Reading a nanobody interface on a lumazine-binding protein

What is the most distinctive feature of this binding site? It is a single arginine on a strand, set among aromatic and greasy residues. The target is a lumazine-binding protein from Hyphomicrobiales, and the sequence shown may be one domain of it. The binder is a nanobody, a small single-domain antibody fragment. The structures and the binding outcomes here are all computed predictions; nothing has been measured in an assay.

The target's sequence is: MRMSNGAEMEAIAGVMADYFRALYEGDTALFAAIFHPDARLYTVAKDQPAGAETVTVIDLPAYLEIVANRQAPAAVSAPRLERILSIDVPTPVTAHVRVQERFFTRFFTDELTLVKANGSWKIVSKVWDFELLAD

The nanobody the work begins from is: QVQLQESGGGSVQAGGSLRLSCVASGSTSNILSIDWYRQAPGKQRELVAGINKFGSTKYGDFVKGRFTISRDNAKNTVYLQMDSLKPEDTAVYYCAADVDKGGLAAIFYWGHGTQVTVSS

In silico complex, binder last:
Amino acid sequence: MRMSNGAEMEAIAGVMADYFRALYEGDTALFAAIFHPDARLYTVAKDQPAGAETVTVIDLPAYLEIVANRQAPAAVSAPRLERILSIDVPTPVTAHVRVQERFFTRFFTDELTLVKANGSWKIVSKVWDFELLAD
Amino acid sequence: QVQLQESGGGSVQAGGSLRLSCVASGSTSNILSIDWYRQAPGKQRELVAGINKFGSTKYGDFVKGRFTISRDNAKNTVYLQMDSLKPEDTAVYYCAADVDKGGLAAIFYWGHGTQVTVSS
Repeated sequence: MRMSNGAEMEAIAGVMADYFRALYEGDTALFAAIFHPDARLYTVAKDQPAGAETVTVIDLPAYLEIVANRQAPAAVSAPRLERILSIDVPTPVTAHVRVQERFFTRFFTDELTLVKANGSWKIVSKVWDFELLAD
Repeated sequence: QVQLQESGGGSVQAGGSLRLSCVASGSTSNILSIDWYRQAPGKQRELVAGINKFGSTKYGDFVKGRFTISRDNAKNTVYLQMDSLKPEDTAVYYCAADVDKGGLAAIFYWGHGTQVTVSS
């Protein structure tokens, strides 16, 4: 029972390594491999007046387009900071991962939900916020 | 949406100084930081200096106190004062804005670049 969870945690940590590499390199093919095609990504949009905040929701195709059209940190040797804060695997096919990663001046905290289907773990939800780094 | 215009580049002798300007226009209220990058021929673009919306600054290691970044909020302009210039500082210098657009991952807007040439 614990051995099964250990193998799943190792597999999920591998997906997170790919996630961090895809972020740093702007690798859309790698993102497409680790996200479920029907994934949704959410954040609170703070570019609105206080009391009028909305939730930004985008799908995977929209996210891949953003990645393809933005500056990849690797191209300018940007500083790198990545952490896995927790991996929780409450069932054989469901997991939650909390990570943090630097992206230029932003330090993101991501809440990631994953499912296992057909032998692989895929991210089905990303909910994030960030703070600005002072170097 | 955000437009960036660099100015102040040119040619100077080693040991000289230049001041670069980056003027931001358009939807500037969501700019999180404005950074200077440089790219010499055959090299990757590298961070020179940056200033975030709270006034905190950062510098690339090669700067070693020779450059100073500053901001004039009234003019939406970021300056890079470059002192004690070396031939190794010869590059195209770009300003870039990291913009928050509905909480999405950074969308960098880049200026067109300004050439800095330092003669020995």

How does that starting nanobody meet the target? Both chains are numbered sequentially as shown, not by an antibody scheme. The arginine is the target's Arg106, and the binder's Asp98, in CDR3, forms a salt bridge with it. Nearby, the binder's Leu104 sits against a greasy patch made by the target's Thr56, Ile58, Ile66 and Trp128. CDR1 and CDR2 cover the target's far edge, around Leu132, Leu133 and Ala134. Each variant below is compared with the template, the best design so far, which at first is this starting nanobody.

What happens when Asp100, in the binder's CDR3, becomes serine (D100S)? The variant ranks lower, and the template stays as it is. Asp100 lies at the margin of the contact, only just reaching the target's Asp47, Arg106 and Phe130. The prediction gives no trustworthy placement for Ser100, so there are no new contacts to compare. Losing a negative charge near Arg106 may be part of the reason.

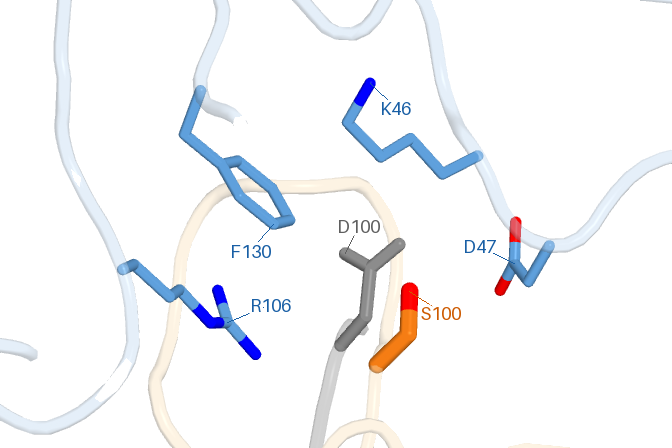
D100S, with the old side chain in gray, the new one in orange and the target's Lys46, Asp47, Arg106 and Phe130 in blue. Throughout, dashed lines are the polar contacts of just the one model drawn; the text goes by what most predictions agree on, which may be fewer bonds.

Can Leu104, the CDR3 residue in the greasy patch, be trimmed to valine (L104V)? The variant ranks about level with the template, which is kept. Leu104 touches the target's Thr56, Ile58, Ile66 and Trp128, while Val104 keeps only Ile66 among them. The binder's backbone hydrogen bond to Arg106 remains. Valine is smaller but still greasy, which may be why the change is tolerated.

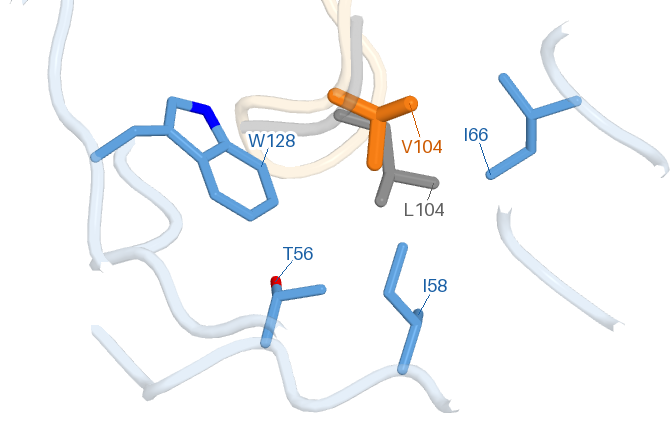
L104V beside the target's Thr56, Ile58, Ile66 and Trp128.

What if the same Leu104 becomes glutamate instead (L104E)? Predicted binding is weaker, and the template is unchanged. The leucine sits among Thr56, Ile58, Ile66 and Trp128 of the target; for the glutamate, no reliable position emerges. A negative charge is probably a poor match for so greasy a patch, whereas valine at least stays nonpolar.

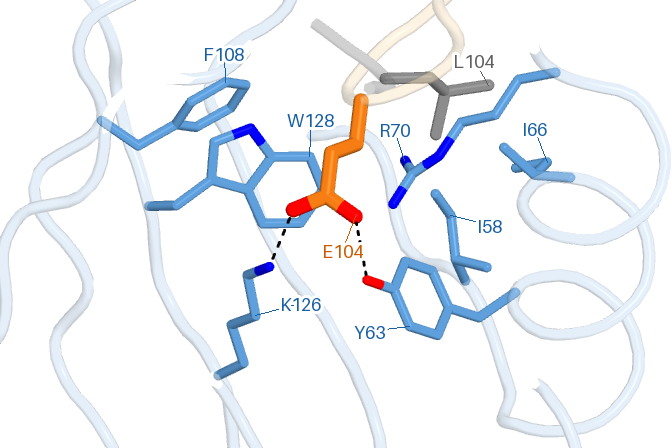
L104E, drawn with the target's Ile58, Tyr63, Ile66, Arg70, Phe108, Lys126 and Trp128.

How does the design fare when two CDR3 residues both become tryptophan (D98W/G102W)? It ranks lower, so neither substitution is carried forward. In the template, Asp98 holds the salt bridge with the target's Arg106, and Gly102 makes backbone hydrogen bonds to Asp47 and Thr56. The variant's predicted pose is too uncertain to show what replaces them. Giving up the charge that pairs with Arg106 could well hurt, but the two changes came together and can't be judged apart.

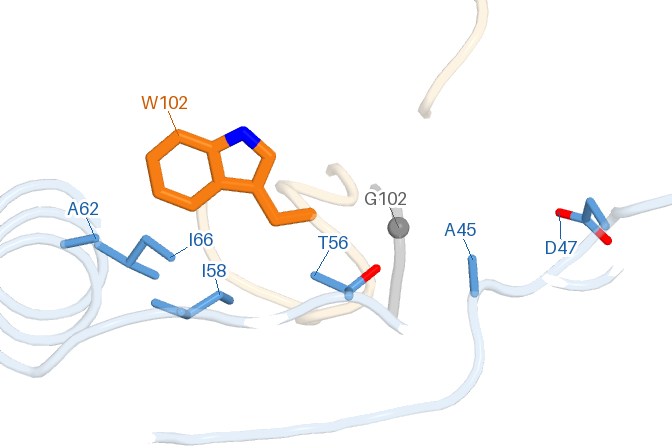
The G102W part of the pair, with the target's Ala45, Asp47, Thr56, Ile58, Ala62 and Ile66.

What do a smaller residue in CDR2 and a larger one in CDR3 do together (N52G/A105I)? Predicted binding is weaker, and the template stands. The side chain of Asn52 hydrogen-bonds to the backbone of the target's Leu133, something glycine has no side chain to do. Ala105 lies close to Ile66, Arg70, Arg106 and Phe108 without firm contact. Neither new residue is placed with confidence, and the lost hydrogen bond is only one possible cause, since the bulkier isoleucine arrived with it.

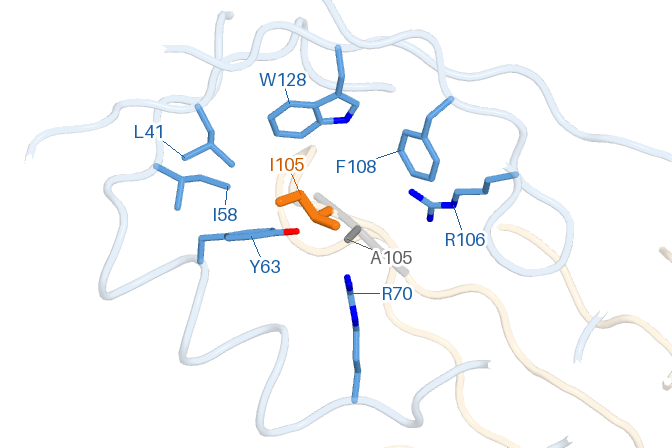
The A105I part of the pair, with the target's Leu41, Ile58, Tyr63, Arg70, Arg106, Phe108 and Trp128.

Would a larger aromatic side chain serve at Leu32, in CDR1 (L32W)? This variant ranks lower, and leucine is retained. Leu32 rests against the target's Arg106, Phe130 and Leu132. With tryptophan there, the prediction doesn't commit to a pose. Tryptophan is much bulkier, so a shortage of room is a reasonable guess, though the contacts can't confirm it.

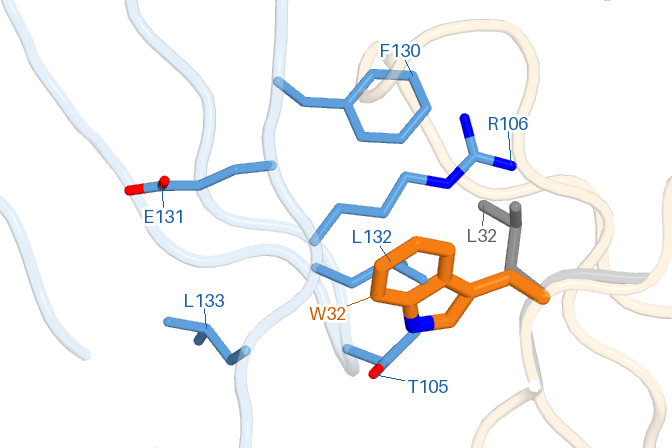
L32W, with the variant laid onto the earlier design's pose, near the target's Thr105, Arg106, Phe130, Glu131, Leu132 and Leu133.

What follows when two CDR2 residues change together, asparagine to threonine and lysine to leucine (N52T/K58L)? The variant ranks far higher, and both substitutions enter the template. Asn52 gives up its hydrogen bond to the backbone of Leu133, and Thr52 instead touches the target's Thr105 and Leu132. Lys58 had been near Arg102, another positive charge; Leu58 settles against Pro79, Thr105 and Leu133. Elsewhere, the binder's Gln44 gains contact with Ala75 and hydrogen bonds to the backbone of Ala74 and Ala75. Relief from the like charges is a plausible contributor, but the pair was not tested separately, so neither change earns the credit alone.

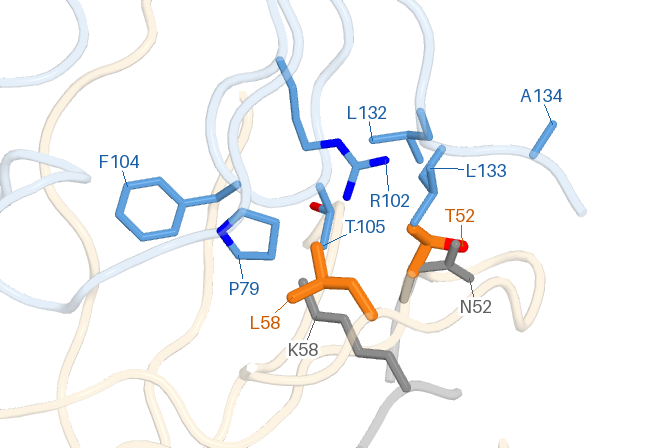
N52T/K58L, with the target's Pro79, Arg102, Phe104, Thr105, Leu132, Leu133 and Ala134.

Does Ser56, also in CDR2, need its side chain (S56G)? Predicted binding is stronger without it, and Gly56 joins the template. That is surprising on paper: Ser56 hydrogen-bonds to the backbone of the target's Leu133 and Asp135 and touches Leu133 and Ala134, while Gly56 keeps just a backbone-to-backbone hydrogen bond with Leu133. Nearby, Thr52 gains contact with Leu133 and a hydrogen bond to its backbone, and Tyr37 gains a hydrogen bond to Gln71. Those gains may compensate, but the contacts don't settle the matter.

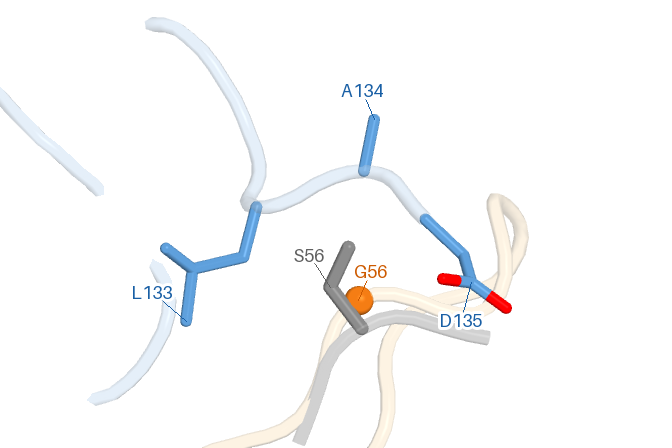
S56G beside the target's Leu133, Ala134 and Asp135.

What becomes of the design when Phe54 in CDR2 shrinks to valine and Gly102 in CDR3 grows to tryptophan (F54V/G102W)? It ranks lower, and the template keeps both original residues. Val54 still touches Leu132 and Ala134 but loses the backbone hydrogen bond with Asp135. Trp102 reaches the target's Thr56, Ile58 and Ile66, at the cost of Gly102's backbone hydrogen bonds to Asp47 and Thr56. Asp100 even gains a salt bridge with Arg106, while Tyr37 loses its contact with Phe104 and its hydrogen bond to Gln71. Perhaps tryptophan is too large for the glycine's place, but the loss of the aromatic ring at 54 could matter just as much.

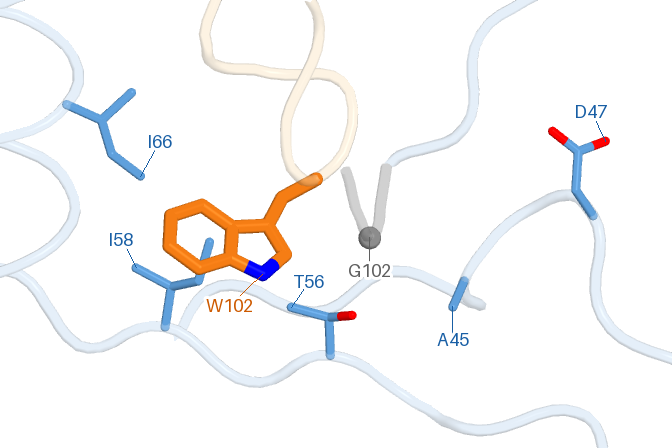
The G102W part of the pair, with the target's Ala45, Asp47, Thr56, Ile58 and Ile66.

Can position 56, now glycine, hold a leucine (G56L)? The variant ranks far lower, and glycine stays. Leu56 does touch the target's Leu133, but the backbone hydrogen bond there is gone. The framework also suffers: Tyr37 loses its hydrogen bond to Gln71, and Leu47 loses its backbone hydrogen bond with Val76 and its contact with Ala78. A bulky, greasy side chain may be crowding this spot.

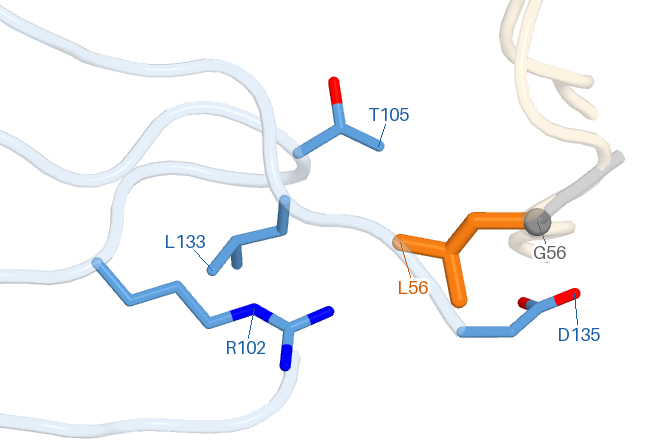
G56L, with the old binder laid onto the new pose, near the target's Arg102, Thr105, Leu133 and Asp135.

What does proline do in place of Ile107, late in CDR3 (I107P)? The variant ranks higher, and the proline is carried forward. Ile107 has no steady contact with the target, whereas Pro107 rests on Asn69 and Arg70. Asp100 also comes into contact with Asp47. Against that, Tyr37 loses its hydrogen bond to Gln71, Gly56 its backbone hydrogen bond with Leu133, and Leu58 its contact with Pro79. The new contact from a previously idle side chain fits the gain, though it may not be the whole story.

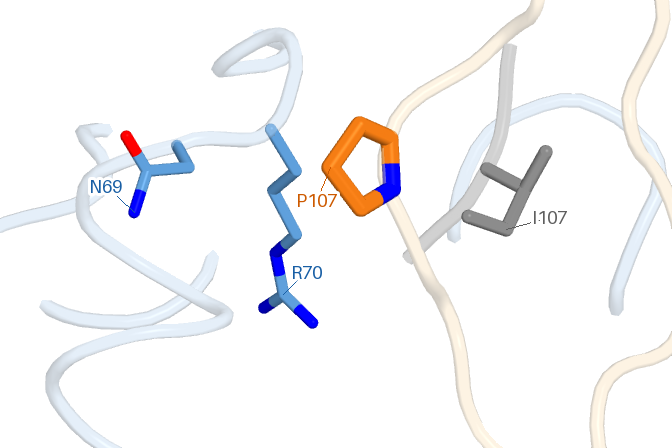
I107P beside the target's Asn69 and Arg70.

Is there any benefit in adding a hydroxyl to Phe54 (F54Y)? The ranking is essentially unchanged, so phenylalanine remains. Tyr54 still touches the target's Leu132 and Ala134, but the backbone hydrogen bond with Asp135 is no longer seen. Keeping an aromatic ring of similar size probably explains why so little shifts.

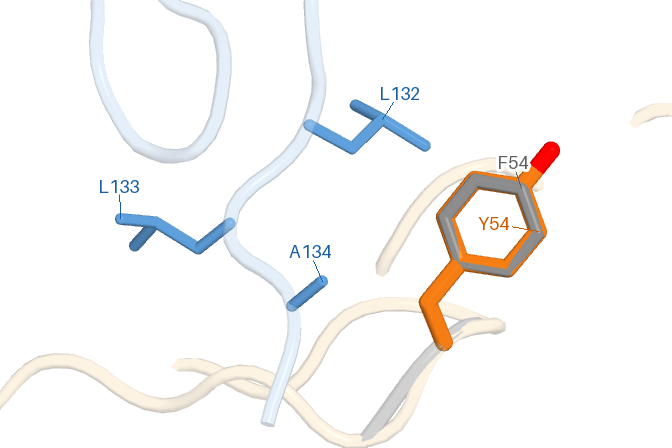
F54Y, with the target's Leu132, Leu133 and Ala134.

Could an aromatic ring replace Leu58 in CDR2 (L58F)? It comes out on a par with the template, which keeps leucine. Both side chains touch the target's Thr105 and Leu133, though only leucine also touches Phe104. Leu47 picks up Phe104 instead, and Arg45 gains a hydrogen bond to Gln71, while Leu47 and Phe54 lose backbone hydrogen bonds with Val76 and Asp135. Both residues are greasy, which may be what counts here.

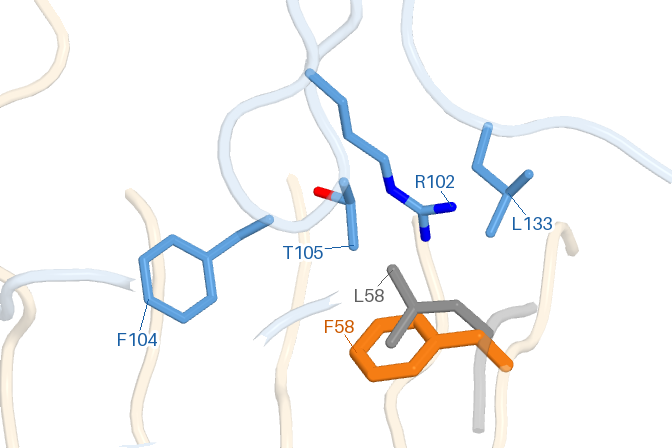
L58F, with the target's Arg102, Phe104, Thr105 and Leu133.

How does position 56 take a negative charge (G56D)? There is no real change in rank, and glycine stays in the template. Gly56 only grazes the target's Leu133, Ala134 and Asp135, while Asp56 makes firm contact with Leu133. In exchange, Leu32 loses Arg106, Phe54 loses Ala134, and Thr52 loses its hydrogen bond to the backbone of Leu133. On contacts alone one might expect a decline, so they don't explain the level result.

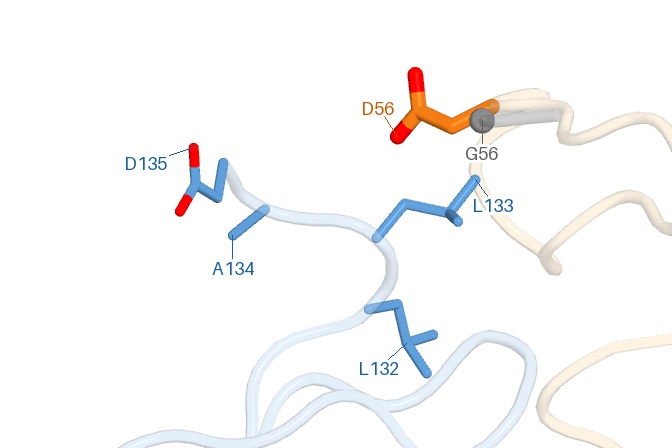
G56D, with the target's Leu132, Leu133, Ala134 and Asp135.

Does the charge on Asp35, in CDR1, matter (D35Q)? The variant ranks about the same, and aspartate is kept. Asp35 only skims the target's Phe104 and Thr105; Gln35 touches both more firmly. The extra contact brings no predicted advantage, and the negative charge seems dispensable at this spot.

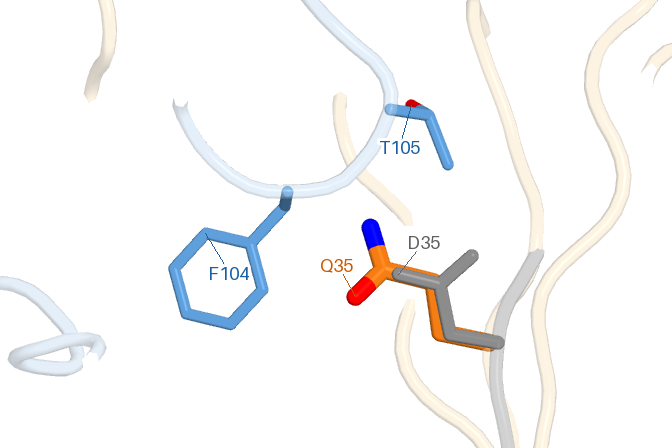
D35Q beside the target's Phe104 and Thr105.

What if Asp100 becomes tryptophan while Ala106, also in CDR3, becomes threonine (D100W/A106T)? Predicted binding is far weaker, and neither change is kept. Asp100 touches the target's Asp47 despite their like charges; Trp100 moves onto Lys46 and Phe130. Thr106 gains contact with Phe103. Tyr37, Gly56 and Leu58 regain contacts too, but Leu32 loses Arg106, Phe54 its backbone hydrogen bond with Asp135, and Gly102 its backbone hydrogen bond to Asp47. The disturbed loop may be paying for tryptophan's bulk, but the threonine can't be ruled out as a cause.

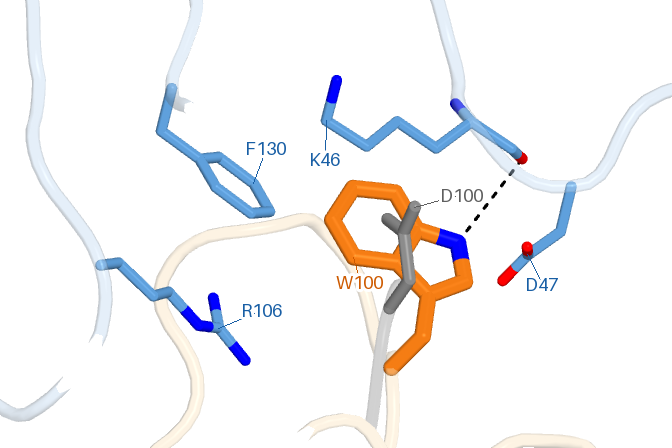
The D100W part of the pair, with the target's Lys46, Asp47, Arg106 and Phe130.

With proline now at 107, what does serine at position 56 do (G56S)? It ranks level with the template, and glycine is kept. Ser56 again hydrogen-bonds to the backbone of Leu133 and Asp135 and touches Leu133 and Ala134, and Trp110 gains contact with Gln71. Meanwhile Thr52 loses its contact with Leu133 and its hydrogen bond to that residue's backbone, and Phe54 loses Ala134. Gains and losses may roughly cancel.

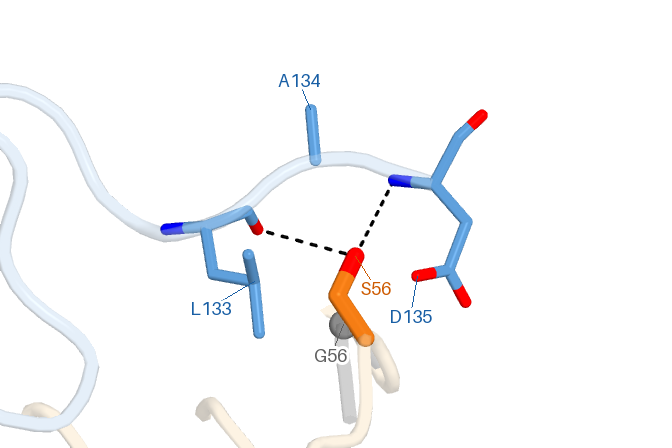
G56S, with the target's Leu133, Ala134 and Asp135.

Which design comes out best overall? It is the template carrying N52T, K58L, S56G and I107P, and it ranks far higher than the starting nanobody.

The best design's sequence is: QVQLQESGGGSVQAGGSLRLSCVASGSTSNILSIDWYRQAPGKQRELVAGITKFGGTLYGDFVKGRFTISRDNAKNTVYLQMDSLKPEDTAVYYCAADVDKGGLAAPFYWGHGTQVTVSS

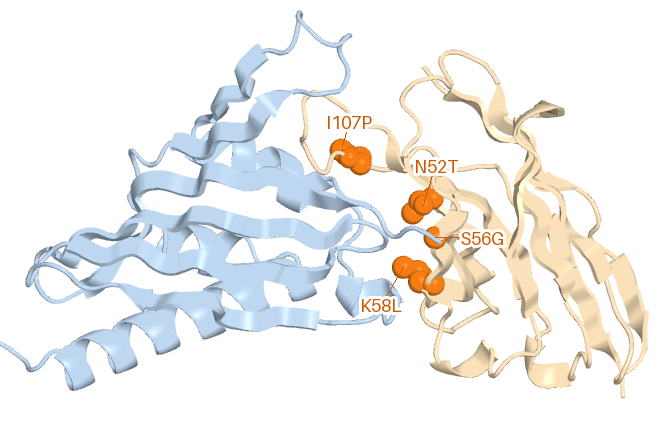
The whole final complex, with the target in pale blue, the binder in pale orange and the side chains that differ from the start as orange spheres.

What, then, does this target want from a binder? The predictions favor a negative charge for Arg106: Asp98 forms that salt bridge, although its replacement was tried only alongside another change. Asp100 is also best left alone, since serine ranks lower there and tryptophan, tested with a second substitution, far lower. The patch around Ile66 and Trp128 favors a greasy side chain at 104, where leucine and valine rank alike and glutamate loses ground.

And along the edge formed by Thr105 and Leu132 to Asp135? Leucine at 32 is preferred to tryptophan. An aromatic ring suits 54, as phenylalanine or tyrosine; valine was tried only in a pair that ranked lower. A greasy residue suits 58, with leucine and phenylalanine equivalent, and threonine at 52 works beside it, though its own share is unknown. Position 56 accepts glycine, serine or aspartate in the final setting, but leucine there was strongly disfavored just before proline was introduced. Proline at 107 adds a contact with Asn69 and Arg70.

What should be avoided? The predictions speak against a charge in the greasy patch and against bulk at 32 and 56. They also advise caution about tryptophan at 102, which ranked lower both times but never on its own. Nor is a longer list of contacts a safe guide, since several variants gained contacts without ranking any higher.